Fitting a nanobody to a helical patch of glutathione S-transferase GST-6.0

This site on the bacterial glutathione S-transferase GST-6.0 posed a problem of mixed chemistry. It is mostly helical, with alanines, prolines and a valine that offer little to grip, interspersed with aromatic and charged side chains. A binder has to cover the nonpolar surface without burying a charge unpaired. All the complexes described here were computed models, and every outcome is a prediction drawn from them rather than a measurement.

The target sequence: MSITLHHVPFSRSFRVLWLLEELGLSAQIVMHSIRAGTMRQPDMRALSPAGRVPALEIDGMCLFESGAIVEYLAETHPEAGLAALPGTPDRARYLQMVHFAETQASLLEQLNMSHVFLRDPAQASPTVIKLTTMRLHATLGALESLLGDQEFLLAQGFSAADIMMGFNLFAAPYYVDLAEFPKLCAYRDRIAARPAYVAARAKDGEQEFYTQDFYPVPEGA

The starting nanobody: QVQLVESGGGLVQPGGSLRLSCAASGFGDLFSTFNAMGWFRQAPGQGLEAVAAISTDGDDTYYADSVKGRFTISRDNSKNTLYLQMNSLRAEDTAVYYCAALRLDTKRGNHVELYWGQGTLVTVSS

A model of the two together, with the target as the first chain:
């Protein structure tokens, strides 16, 4: 099986990098840079029409959307036990958590756009930043409650839902202090202790995004 | 500066045992600052393989399927030392074993930092 992952460090393509480690699958990693514009090149656009990562080349096809790739790989490797298949007790919650993770990641992307990627920071809307941060904060509170005292999001244990959501918990601290959510902090620490997560972090690369440890809501918003 | 130094590698017969140690230095209470520590290995011509990991407080442990029931990870916070007890060793366990530690970098919004040792060679051979 020949697998190639198109990857940007510290982006949602990390979800796929991490899943490949959880599955014990070897892959060629092609590094991309937003700052260098490598994703706009014609050969990349042929694989990922919107010029975005992740893009996964597998068995002569190319997939994009990190959620789709994660679900596809988890379902086509059922021996790993990372998917909740139709008809199983965790199926409904699995679907809910996978999609909730993407809802939350979209809020993180909006904050990235406002705080990190604007060429002129004065073009940011303080009101939109405030509202988006409040929504992110609300999703973290909801997640804290939904996790409760469980080790991972599903009763069956660690799954692709945790891969989808786990990425978010390392990005969210740039915008919301996780100390308010002690169960999420413990969950993040359990994720960090997984050997596959550590191996994926070793392959992730140097990020080119964040220049601050924390990005507060602008004063007067 | 964090330093991780592995020891305890060597030549051992199949079925034998070894105990690897990883000593941490460069901070006062180093183990309280690491969110996780673990052991990785690399056989000649192979990629890096995760072997075992343990959380800061020791409550959560993880093992690769290939080593479950044979290897035990543990830590001694008073000595700032991580251990890997390797029993029932097989030729397939031959590799350089690396200690790793993962810490959230509070300066960078809980950004993750990885620290690695230099490795210790384990050879399982008749």

Numbering is sequential along each chain and follows no antibody scheme. At the start, the binder's A36, F40, A50, A53, Y62 and L102 covered the target between A193 and A199. Its N35 hydrogen-bonded to the target's D189, and CDR3 reached the target's F170, P173, Y174 and D213. Each design was made from the best so far, the baseline, and compared with it.

The first design, L102F in CDR3, scored about level with the baseline. Leucine had rested against the target's Y197, whereas phenylalanine lay against V198, and the binder's D60 lost contact with the target's R190. One nonpolar contact apparently substituted for another, and leucine was retained.

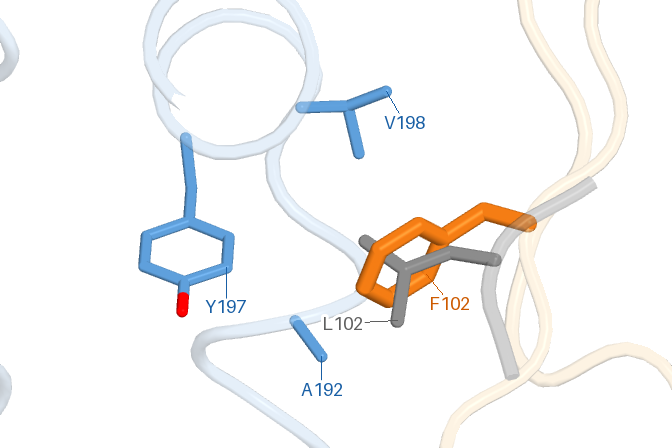
L102F beside the target's A192, Y197 and V198, with the old side chain gray, the new one orange and target residues blue. Here and below, any dashes link polar atoms that lie close in one sampled model; the text goes by what most predictions agree on, which may be fewer bonds.

Pairing L102Y with R108K, also in CDR3, gave a design predicted to bind more weakly. Originally L102 had met the target's Y197, and R108 had made backbone hydrogen bonds with its Y174 and D213. The variant could not be placed reliably, so neither swap could be singled out.

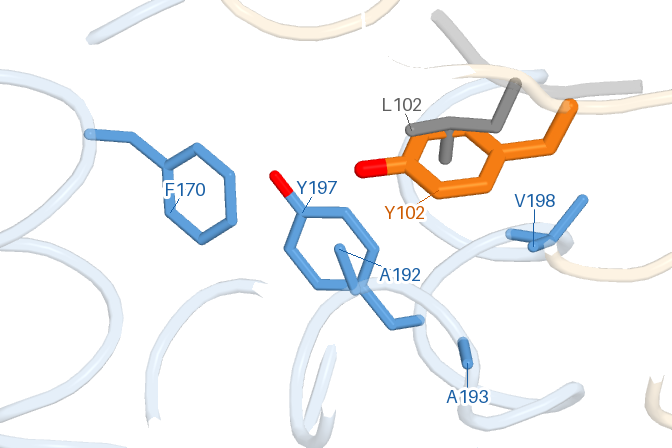
L102Y among the target's F170, A192, Y197 and V198.

R108H alone left predicted binding essentially unchanged and was not kept. Histidine only grazed the target's D213, without the earlier hydrogen bonds to Y174 and D213, which suggested that those bonds contributed little.

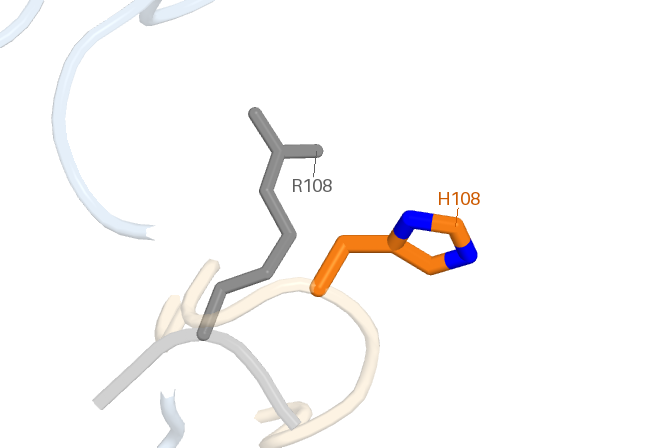
R108H, with the old binder laid onto the new pose and no target residue close enough to draw.

L102K scored far below the baseline. Leucine's contact with the target's Y197 gave way to a complex too uncertain to interpret. Since phenylalanine had been tolerated here, the likely cost was putting a charge against nonpolar surface.

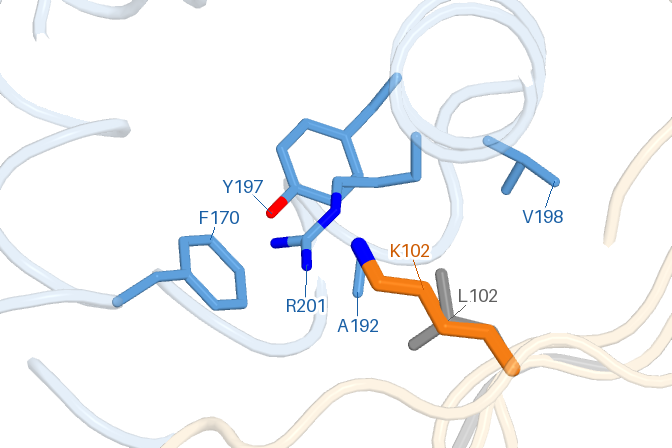
L102K laid onto the earlier pose, near the target's F170, Y197, V198 and R201.

The next design combined N35L in CDR1, Y62F in CDR2 and L102Y, and it underperformed in silico. No dependable pose emerged. Leucine could not reproduce N35's hydrogen bond to the target's D189, and phenylalanine lacked the hydroxyl presumably linking Y62 to the target's R190 backbone, but the tyrosine at 102 could equally have been responsible.

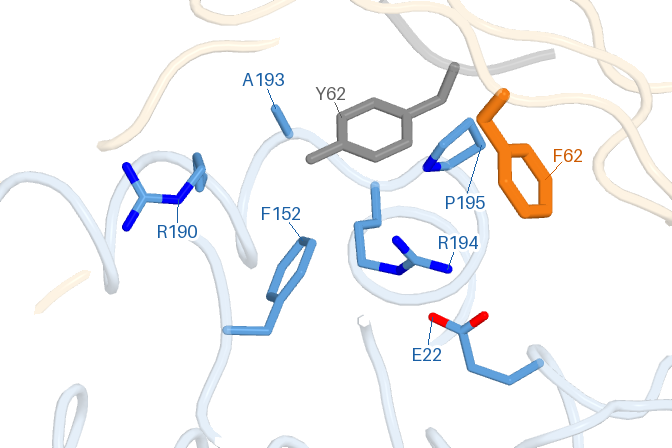
Y62F beside the target's R190, A193, R194 and P195.

K107E in CDR3 was predicted to bind far more tightly and became the baseline. Local contacts did not explain this: lysine had merely brushed the target's D213, and glutamate found no lasting partner. The whole binder shifted, however, bringing its A36, F40 and D60 against the target's V198, A202 and P195, respectively. Its A50 left P195, and D60 moved away from the target's R190 and E151. Relief of the repulsion between D60 and E151 may have contributed.

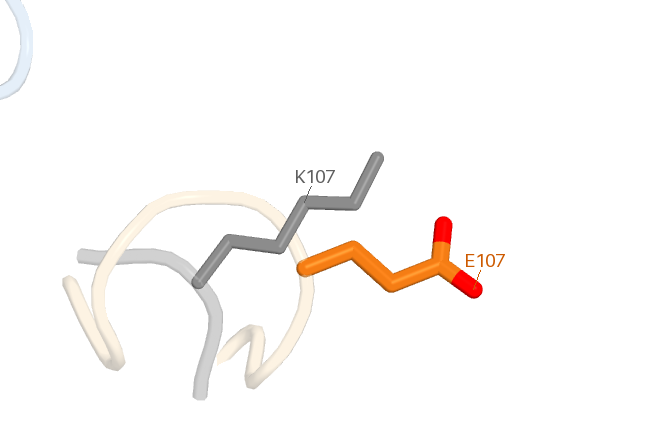
K107E, with the old binder superimposed on the new pose and no target residue within drawing range.

On this background, N35L and L102F with S55I in CDR2 scored far below the baseline. N35 had touched the target's A192, S55 had skimmed A193 and P195, and L102 had settled among A192, Y197, V198 and R201. That closer fit may have left less room for a ring, but without a trustworthy pose the cause stayed open.

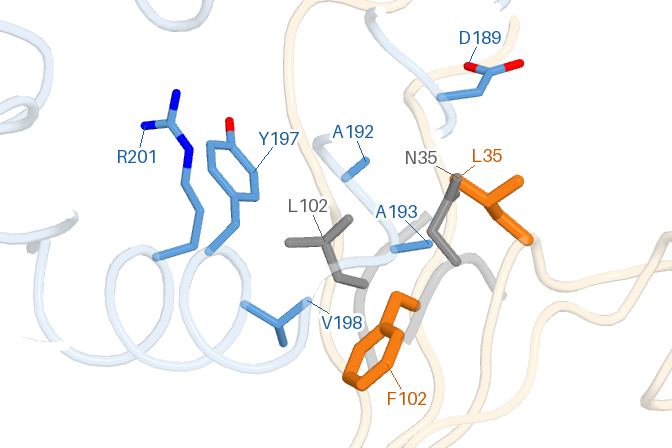
L102F and N35L near the target's D189, A192, Y197 and V198.

I54M in CDR2 together with L102Y also underperformed heavily in silico, again with no well-defined placement. I54 had been at the fringe of the target's P195, while L102 had been central. Suspicion therefore fell on tyrosine, although it was never tested alone.

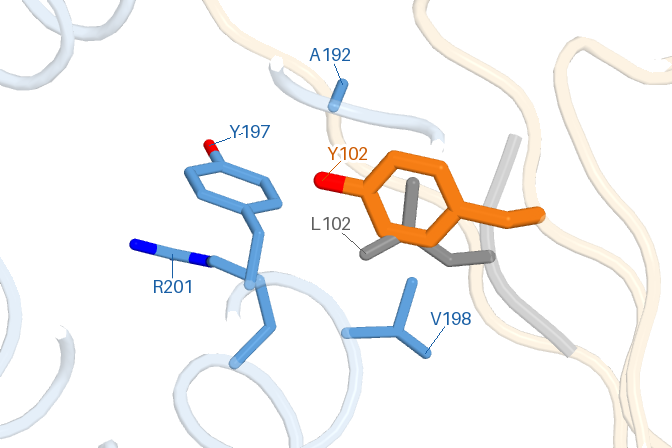
L102Y amid the target's A192, Y197, V198 and R201.

A design carrying N35K and A36S in CDR1 and V112I in CDR3 scored far above the baseline, and all three swaps were carried forward. K35 kept the contact with the target's A192 and added a salt bridge to D189. S36 still lay against A193 and V198 but also hydrogen-bonded to the A192 backbone. I112, larger by one carbon, reached Y197 as well as F170 and R201. Each swap added an interaction while preserving the old ones, so the credit could not be divided.

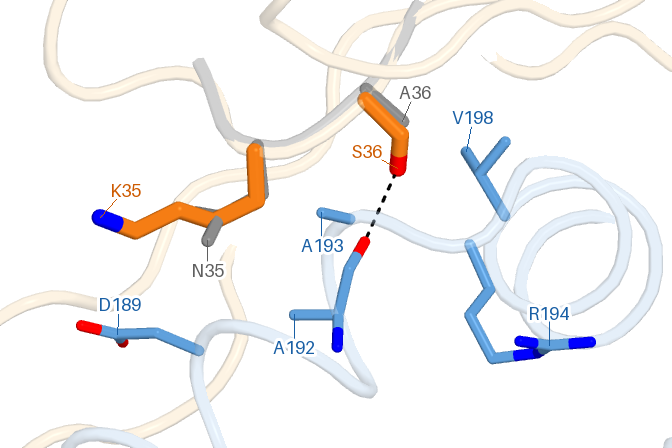
A36S and N35K beside the target's D189, A192, A193 and V198.

M37F in CDR1, with L102F and N110P in CDR3, was predicted to bind far more weakly. The pose moved, and F37 lost methionine's faint contact with the target's V198. F102 met A192 and Y197 but gave up V198 and R201. P110 lay against P173 and Y174, without asparagine's backbone hydrogen bond to R188. The binder's Y62 also lost a hydrogen bond to the target's E21, so the cost was probably spread across the interface.

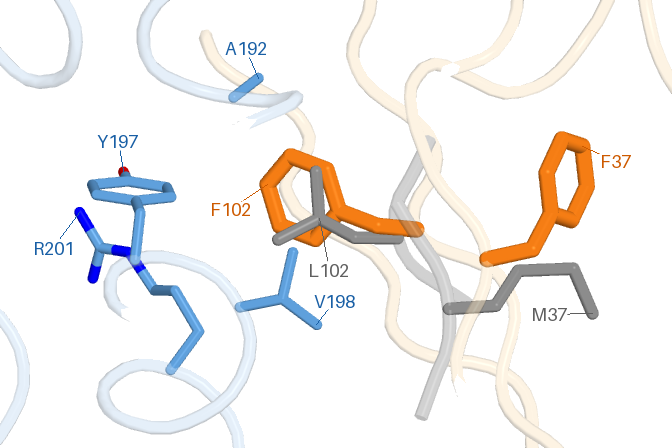
L102F and M37F with the target's A192, Y197, V198 and R201.

I54V and T56V, both in CDR2, outperformed the baseline in silico and were adopted. V54 only grazed the target's P195, as isoleucine had, and V56 lost threonine's marginal contact with A193. The contacts did not account for the gain, though an effect on loop shape was possible.

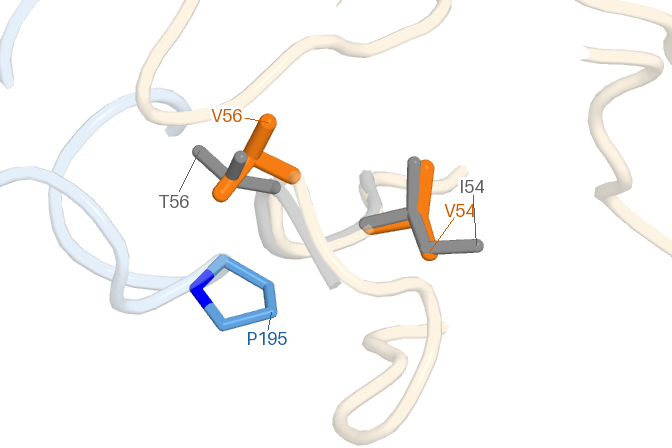
I54V and T56V near the target's P195.

S55N and D57S in CDR2, combined with N110P, scored below the new baseline. Serine 55 had sat against the target's A193, which asparagine scarcely reached, while position 57 had no steady partner either way. P110 touched P173 and R188 but again lacked the backbone hydrogen bond, and the binder's I112 came off the target's Y197. Any of these losses could have mattered.

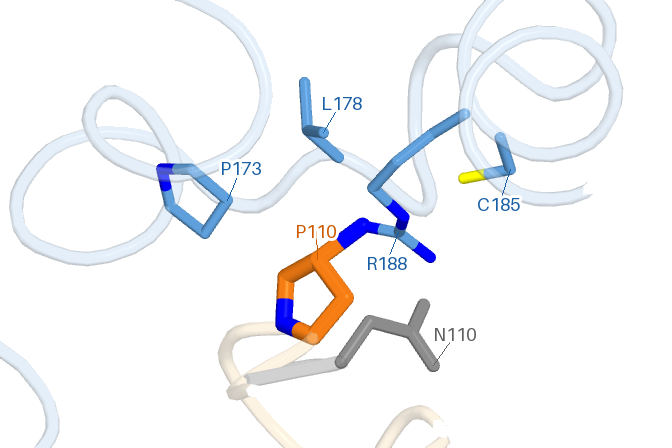
N110P beside the target's P173, L178, C185 and R188.

The design with S36R, Y62A and L102Q was predicted to bind much more weakly. R36 kept the target's A193 but lost V198 and the hydrogen bond to A192. A62 surrendered tyrosine's bond to E21 and its coverage of P195, A196 and A199. Q102 hydrogen-bonded to the A192 backbone in place of leucine's broad packing, and the pose shifted. That polar link seemed poor compensation for so much lost contact.

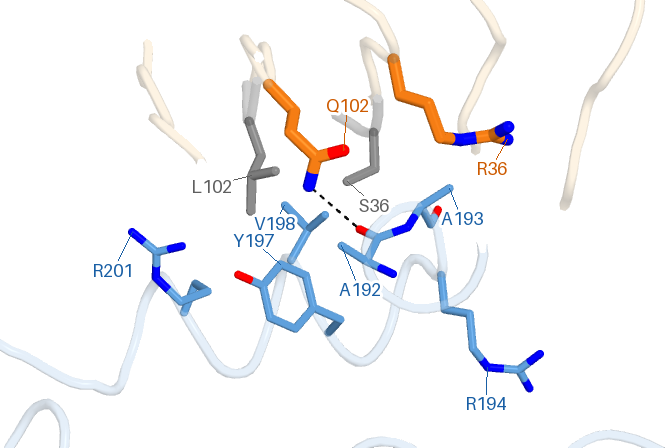
L102Q and S36R among the target's A192, A193, Y197 and V198.

A53Y in CDR2 scored far below the baseline. Alanine had rested on the target's P195, and tyrosine reached V198 as well. But the binder was displaced, separating its K35, S36 and F40 from the target's A192, V198 and A202, respectively. The ring was probably too bulky for so close an approach.

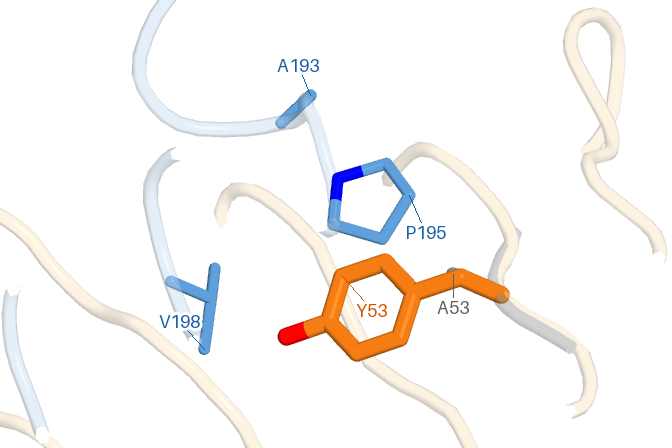
A53Y near the target's A193, P195 and V198, with the old binder laid onto the new pose.

The best design overall carried N35K, A36S, I54V, T56V, K107E and V112I. It was predicted to bind far more tightly than the start, with a confidently modelled interface.

Its sequence: QVQLVESGGGLVQPGGSLRLSCAASGFGDLFSTFKSMGWFRQAPGQGLEAVAAVSVDGDDTYYADSVKGRFTISRDNSKNTLYLQMNSLRAEDTAVYYCAALRLDTERGNHIELYWGQGTLVTVSS

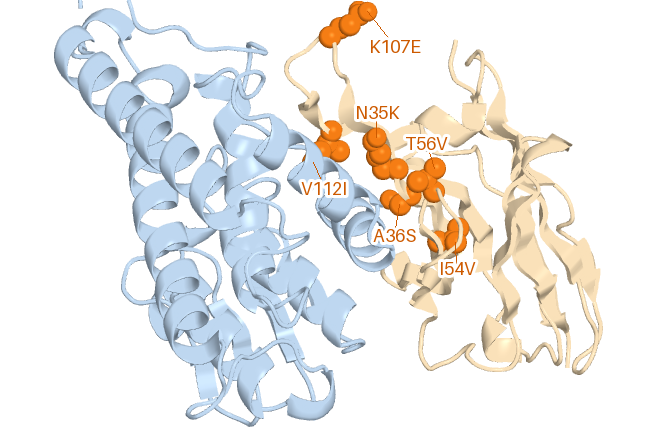
The whole final complex, with the target pale blue, the binder pale orange and side chains that differ from the start as orange spheres.

The predictions favored compact side chains over the target's A192 to A202 stretch: leucine at binder position 102 and alanine at 53, supported by F40, Y62, L104 and I112. They also favored matched polar partners, with the binder's K35 facing D189, S36 bonding to the A192 backbone, Y62 reaching E21 and N110 bonding to R188, although none was isolated by a single swap. Glutamate at 107 and the valine pair at 54 and 56 were preferred despite little direct contact. The clearest things to avoid were lysine at 102 and a large ring at 53. Designs containing tyrosine or glutamine at 102, leucine at 35, proline at 110 or a replacement for Y62 also scored lower, though always alongside other swaps.